The target is a DUF4019 domain-containing protein.

Target sequence: MKTFLAPLALCMALHAGSAAAQQDSTPPMSPQAVAEMTPLADAFFRSLQSGDSSKAFRELFAGTLMEGKQDELQTLITQTNVYLDAYGTLTSWSMIRSDCLSPTYCRAIFQVENKNGPMFYTLTVHRRAGVWMTSSIFLTDRGQAFFDLPN

Starting minibinder sequence: SLYERMKEVSEEIKEAIERKVERGEIDDVDLFFYIYDDDGNLEFVLRIESGDGDRVRFVNRVDRNGSISMDLEL

Predicted starting complex, target first:
Amino acid sequence: MKTFLAPLALCMALHAGSAAAQQDSTPPMSPQAVAEMTPLADAFFRSLQSGDSSKAFRELFAGTLMEGKQDELQTLITQTNVYLDAYGTLTSWSMIRSDCLSPTYCRAIFQVENKNGPMFYTLTVHRRAGVWMTSSIFLTDRGQAFFDLPN
Amino acid sequence: SLYERMKEVSEEIKEAIERKVERGEIDDVDLFFYIYDDDGNLEFVLRIESGDGDRVRFVNRVDRNGSISMDLEL
């Protein structure tokens, strides 16, 4: 059980520059993590699709510190509605990318199809006590934001 | 335009929050909300602090071409 890991550690020591280069990317979410967080994302997008953005955001942030921040939530809801009105009805969504800083802290990027064009939602989620909870949301109309490299 | 509609809605939000603070409906709030318009880029920032120092940062940006960027981080 332990013998297969020793060669990998040795290779990293011998190729310090190569090991550093291989640490530039973070792994995607495991299939299990995707399956566990997907109900959260699906409930959110179904609520947006139905025109109930208040339900969408309040449930997305349920159990988080946002639960007591009614004016921040209402601002998010109201400003998101301006964008949803412009882009029209949501027709479909899919996760197009994910990556993890650790097995319990991940982000998932969804391409969301609307009548008037795509929008991209990034949900950052943290697993705590067996439950995936939302840590952040990022919304843009430009997929380019995800391909503009920091360095 | 999306830019002009968002500016109008955000000014209404700011005024509504300010009225709630004046009426005492928001008790432990140190309101921070600004609208910034730099070279056709509109930026809205909202933060309402509790006394325990927990922070939520909400930032929404839109330009005159209708490009959007909205971020909320816990």

All structures here are computed, so every effect on binding is a prediction rather than a measurement.

What does Leu74Met do at the binder's C-terminus? Predicted binding is improved, and this variant becomes the baseline. Met74 keeps leucine's contacts with target Phe61, Thr64, Met66 and Ser135, including the backbone hydrogen bond to Ser135, and also reaches Leu65, which binder Val56 releases. A longer, flexible side chain may fit this largely nonpolar patch better.

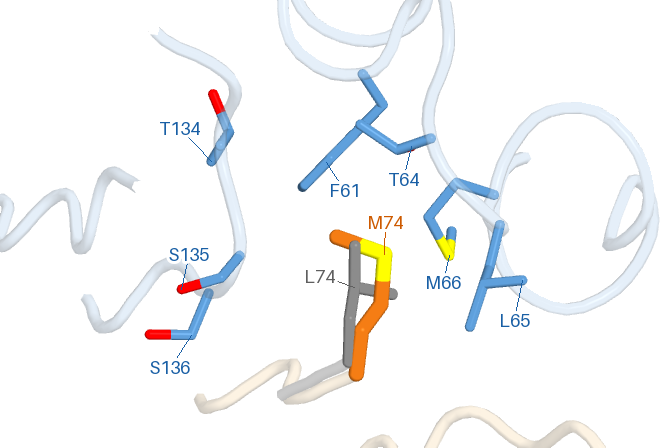
Leu74Met is shown near target Phe61, Thr64, Leu65 and Met66, with the old side chain gray, the new one orange and target residues blue. Here and below, any dashes link polar atoms that lie close in one sampled model; a bond that most other predictions lack is treated as absent in the text.

How does Arg61Trp + Asp71Ile fare in the binder's third and fourth strands? The pair is computed to be strongly unfavorable. In the baseline, binder Arg61 grazes target Tyr83, and binder Asp71 rests against target Phe138. Both charges give way to hydrophobic groups, but the variant has no reliable bound arrangement from which to assign blame.

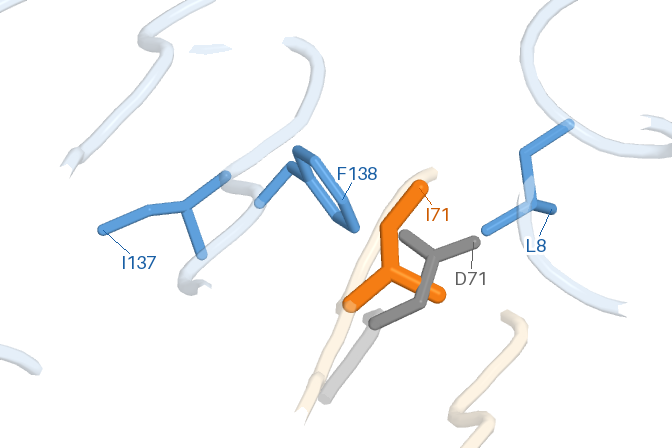
Binder Asp71Ile appears with target Leu8, Ile137 and Phe138.

What follows from Ile26Lys in a binder loop? Predicted binding is greatly reduced. Isoleucine only brushes target Asp71, whereas lysine lies against it and forms a salt bridge. Elsewhere, binder Ile13 loses target Gln79, and binder Phe44 loses Thr75 and Gln79. The lost helix packing may outweigh the new charge pair.

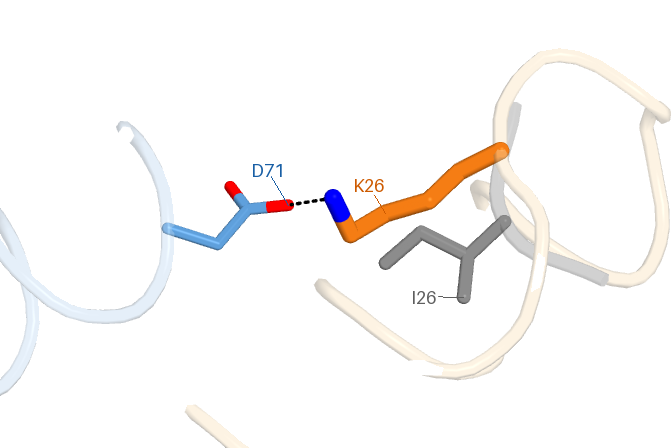
Ile26Lys is drawn beside target Asp71.

Does the loop edit Asp54Glu make a difference? Predicted binding is essentially unchanged, so the baseline keeps aspartate. Glutamate carries the same charge on a longer side chain, and a backbone hydrogen bond to target Lys69 gives way to contact with target Leu65, possibly an even trade.

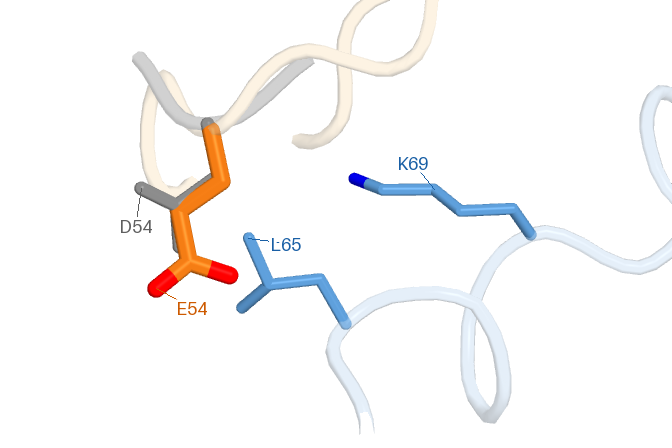
Asp54Glu is shown with target Leu65 and Lys69.

What happens with Met70Ala in the binder's fourth strand? The edit is computed to be highly unfavorable. Methionine reaches target Leu76, Thr80, Tyr83 and Leu139, spanning a helix and a strand. Alanine retains only the contact and backbone hydrogen bond with Leu139, probably leaving the space against the helix unfilled.

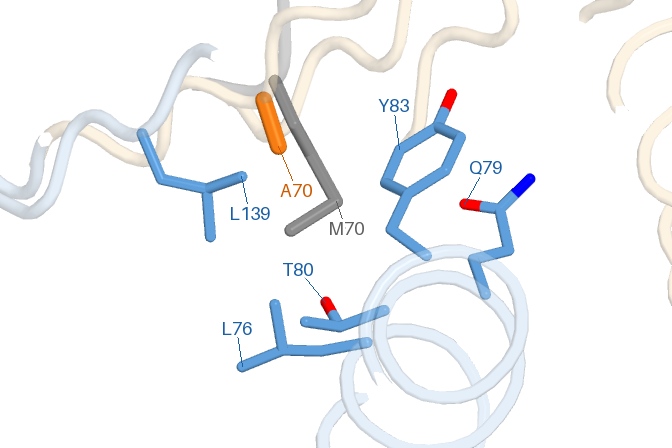
Met70Ala appears among target Leu76, Thr80, Tyr83 and Leu139.

How does the design respond to Met6Tyr + Leu46His? Predicted binding is sharply reduced. Before the edits, Met6 in the binder's first helix meets target Gln79, Val82 and Tyr83, while Leu46 in its second strand meets target Glu72 and Thr75. More polar rings may fit poorly here, but the variant cannot be placed with confidence, and the two effects cannot be separated.

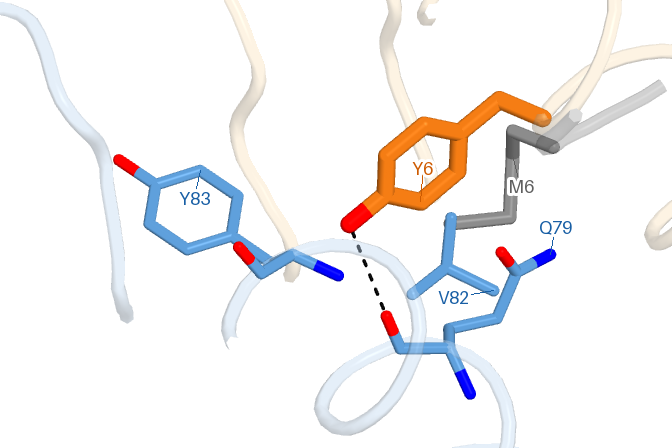
Met6Tyr is drawn with target Gln79, Val82 and Tyr83.

What about Met70Arg? This too is computed to be strongly unfavorable, and no dependable complex emerges. Methionine's neighbors, target Leu76, Thr80, Tyr83 and Leu139, offer no negative charge, so the cost of burying arginine is a plausible cause.

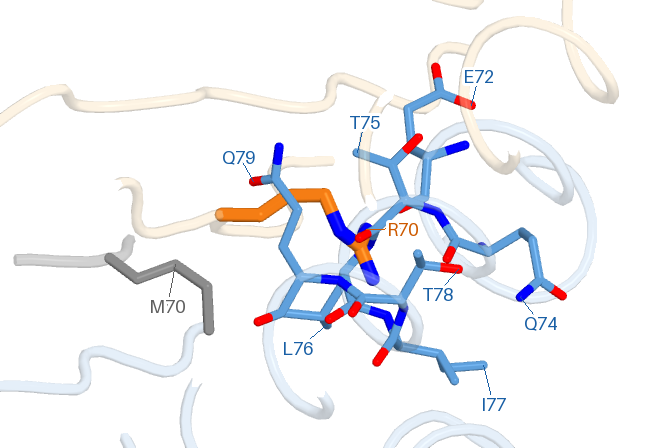
Met70Arg is overlaid on the earlier design's pose, with target Thr75, Leu76 and Gln79 among the residues drawn.

What is the effect of Asn60Tyr in the binder's third strand? It greatly reduces predicted binding. Asparagine contacts and hydrogen bonds to both target Gln79 and Tyr83. Tyrosine holds only Gln79, and binder Leu2 also loses Tyr83. The compact amide seems able to bridge two polar partners where the large ring cannot.

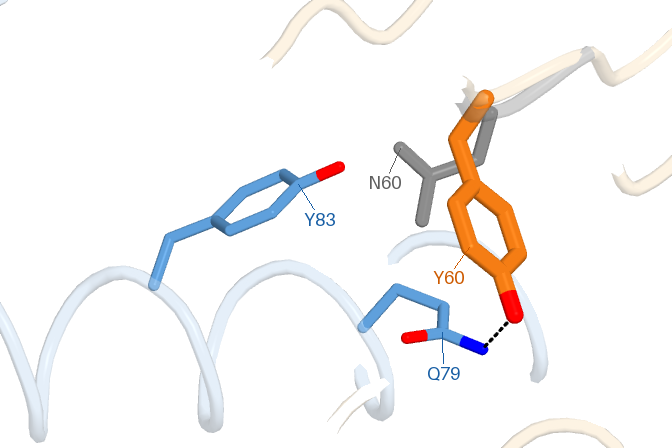
Asn60Tyr is shown alongside target Gln79 and Tyr83.

Where does Ser69Ile + Met74Gln lead? Predicted binding is much reduced, and the variant's placement is uncertain. Baseline Ser69 only skims target Phe138 and Leu139, while Met74 lies against target Phe61, Leu65 and Met66, among others. A polar amide may suit that greasy patch poorly, although the branched isoleucine could also contribute.

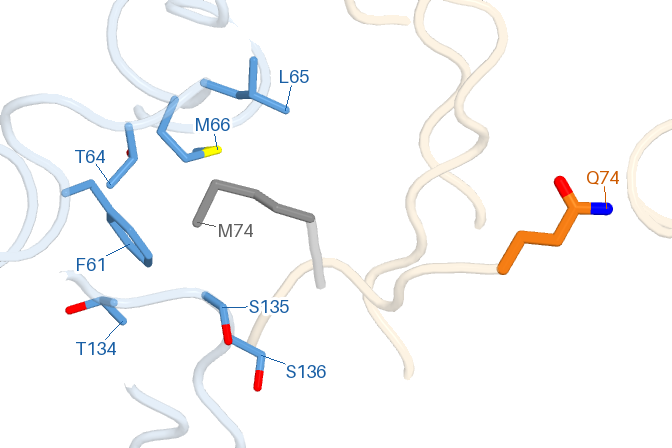
Met74Gln is superimposed on the earlier design's pose near target Phe61, Leu65, Met66 and Ser135.

How does Ser10Asn + Ile26Val compare with the baseline? The combination is computed to be unfavorable. Asn10 in the binder's first helix preserves serine's hydrogen bond to target Gln79, and Val26 remains at the fringe of target Asp71. These contacts do not explain the decline, though binder Phe44 and Met70 lose touch with target Gln79 and Thr80, respectively.

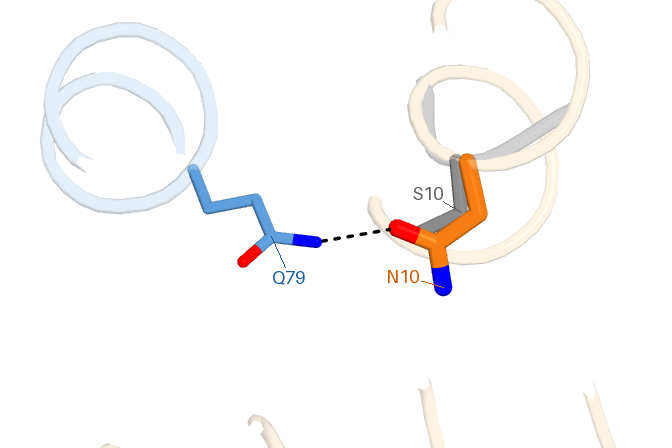
Ser10Asn appears next to target Gln79.

What comes of Arg5Trp + Leu72Val? Predicted binding falls steeply, with no trustworthy arrangement to inspect. In the baseline, Arg5 on the binder's first helix touches target Val82. Binder Leu72 pairs its backbone with target Ile137 and extends to Phe61, Met66 and Leu76. Valine may be too short for that cluster, but the bulky tryptophan could equally be responsible.

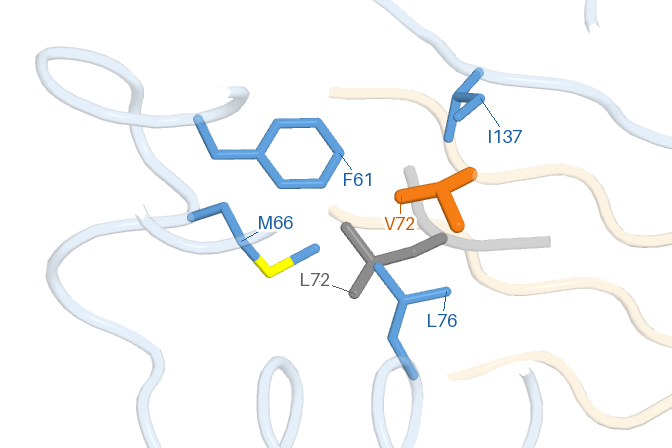
Leu72Val is drawn among target Phe61, Met66, Leu76 and Ile137.

Does Val56Ile in a binder loop change anything? It is computed to be roughly neutral, and valine stays. Isoleucine keeps the contacts with target Met66 and Lys69 and adds Glu72. There appears to be room for an extra carbon, but little reward for it.

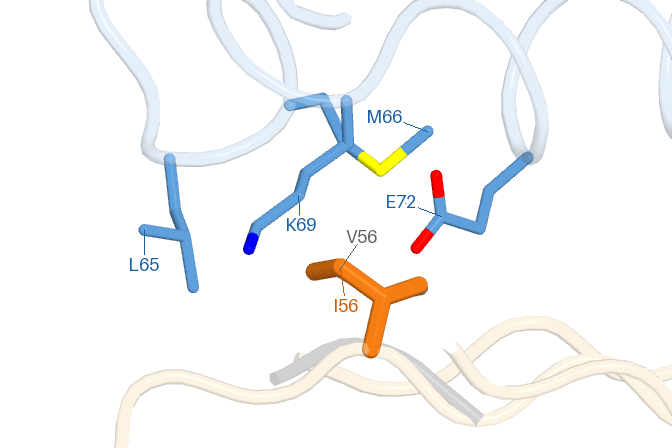
Val56Ile is shown with target Met66, Lys69 and Glu72.

How does Leu46Asn play out in the binder's second strand? The computed effect is very unfavorable. Leucine's packing against target Glu72 and Thr75 is replaced by a hydrogen bond to Gln79, and binder Phe44 also loses Thr75 and Gln79. The new polar bond apparently cannot make up for nonpolar coverage of the target helix.

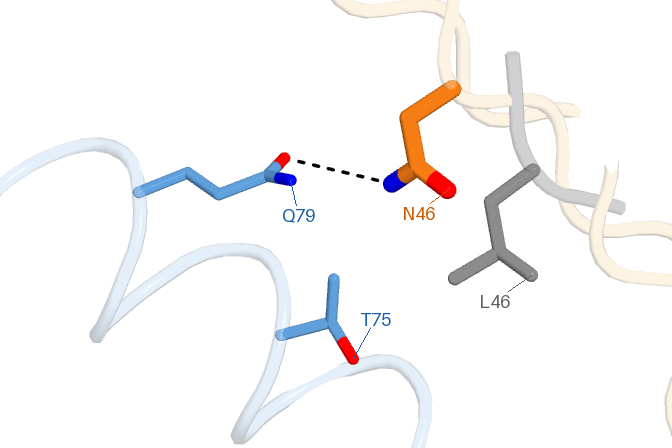
Leu46Asn appears with target Thr75 and Gln79, the old binder overlaid on the new pose.

What does Ser10Asn + Met70Phe bring? Predicted binding is heavily reduced. Binder position 10 still hydrogen bonds to target Gln79. Phe70 keeps the backbone bond to target Leu139 but packs only against Leu76, giving up Thr80 and Tyr83. A rigid ring may be a poor shape for this pocket, though Asn10, present in an earlier unfavorable variant, may share the blame.

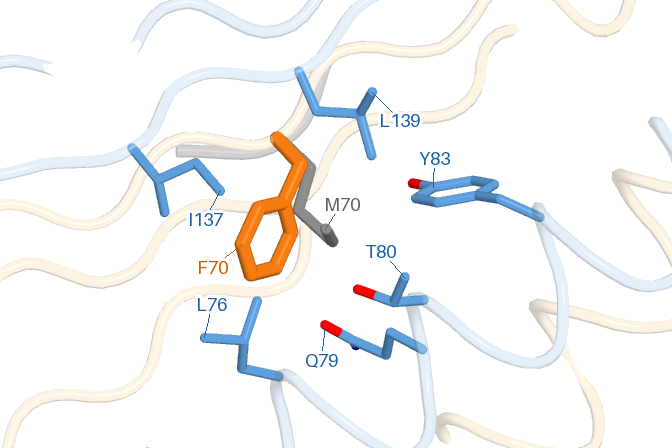
Met70Phe is drawn amid target Leu76, Thr80, Tyr83 and Leu139.

And Ser69Asn + Glu73Asp, both in the binder's fourth strand? Predicted binding is about the same, and neither edit is kept. Asn69 turns a glancing contact with target Phe138 into fuller packing and hydrogen bonds to Thr140, while binder Ile68 stops packing against Thr140, perhaps offsetting the gain. Asp73 touches target Ser136 as glutamate does.

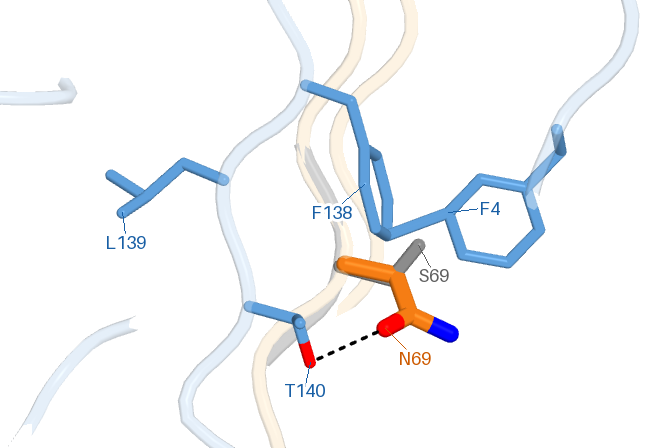
Ser69Asn is shown beside target Phe138, Leu139 and Thr140.

What results from Val62Gln + Glu73Asp? The pair is computed to be strongly unfavorable, leaving the bound geometry unresolved. Baseline Val62, in the third strand, lightly touches target Tyr83, and Glu73 meets target Ser136. Since Asp73 is tolerated in the preceding variant, suspicion falls on the longer, polar Gln62, though valine's slight contact hardly explains so large a loss.

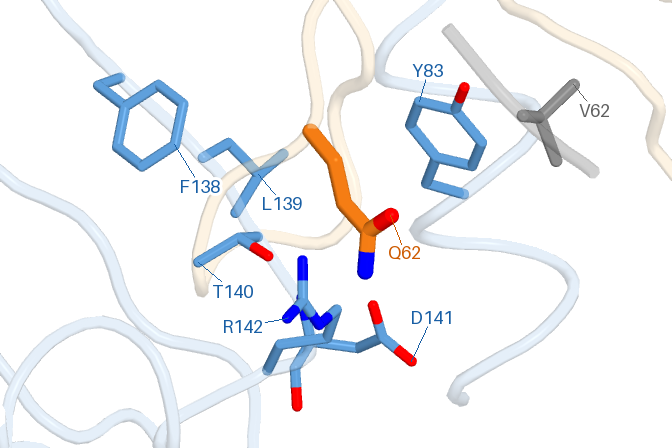
Val62Gln is laid onto the earlier design's pose near target Tyr83, Asp141 and Arg142.

How does Phe58Leu + Met70Leu turn out? Predicted binding is improved, and both edits join the baseline. Leu58, in the binder's third strand, retains target Thr75 and Leu76 but releases Gln79. Leu70 picks up Gln79 while preserving all of methionine's contacts. Target Tyr83 also gains a hydrogen bond from binder Arg61's backbone and closer contact with binder Val62. The leucines may let the sheet settle against the target helix, but neither can be credited alone.

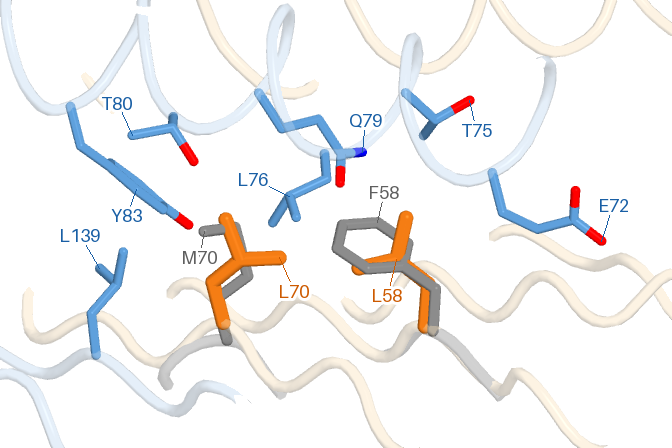
Phe58Leu + Met70Leu appears with target Thr75, Leu76, Gln79, Thr80, Tyr83 and Leu139.

The best design overall carries Phe58Leu + Met70Leu + Leu74Met, with better predicted binding than the start and a confidently modeled interface.

Its sequence: SLYERMKEVSEEIKEAIERKVERGEIDDVDLFFYIYDDDGNLEFVLRIESGDGDRVRLVNRVDRNGSISLDLEM

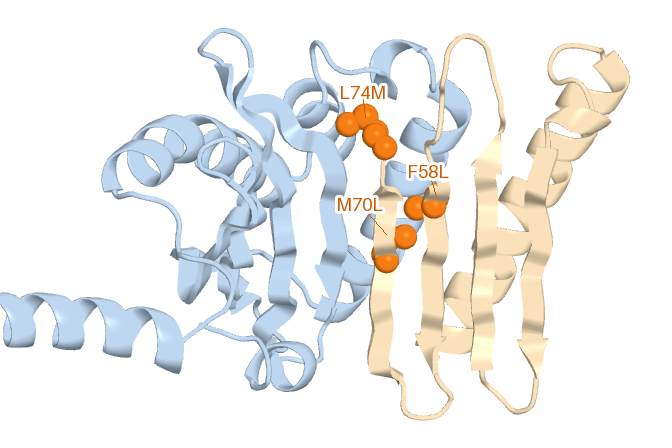
The final complex shows the target in pale blue and the binder in pale orange, with side chains that differ from the start as orange spheres.

Against this target, the predictions favor a binder that pairs with a strand while covering the neighboring helical surface. The backbones of binder positions 70, 72 and 74 bond to target Leu139, Ile137 and Ser135. Their preferred side chains are nonpolar and nonaromatic: leucine at 70, alongside Leu58, to fill the space by target Leu76 and Tyr83, then leucine at 72 and methionine at 74 for target Phe61 and Met66. Binder Met6, Ile13, Phe44 and Leu46 supply further hydrophobic cover, while its small polar Ser10 and Asn60 bond to target Gln79, with Asn60 also reaching Tyr83.

The predictions tolerate conservative edits at binder positions 54, 56, 69 and 73 without rewarding them. They argue against a tiny or charged residue at 70, and possibly an aromatic one, as well as tyrosine at 60, asparagine at 46 and lysine at 26. In these models, a new hydrogen bond or salt bridge is a poor exchange for packing against the target helix.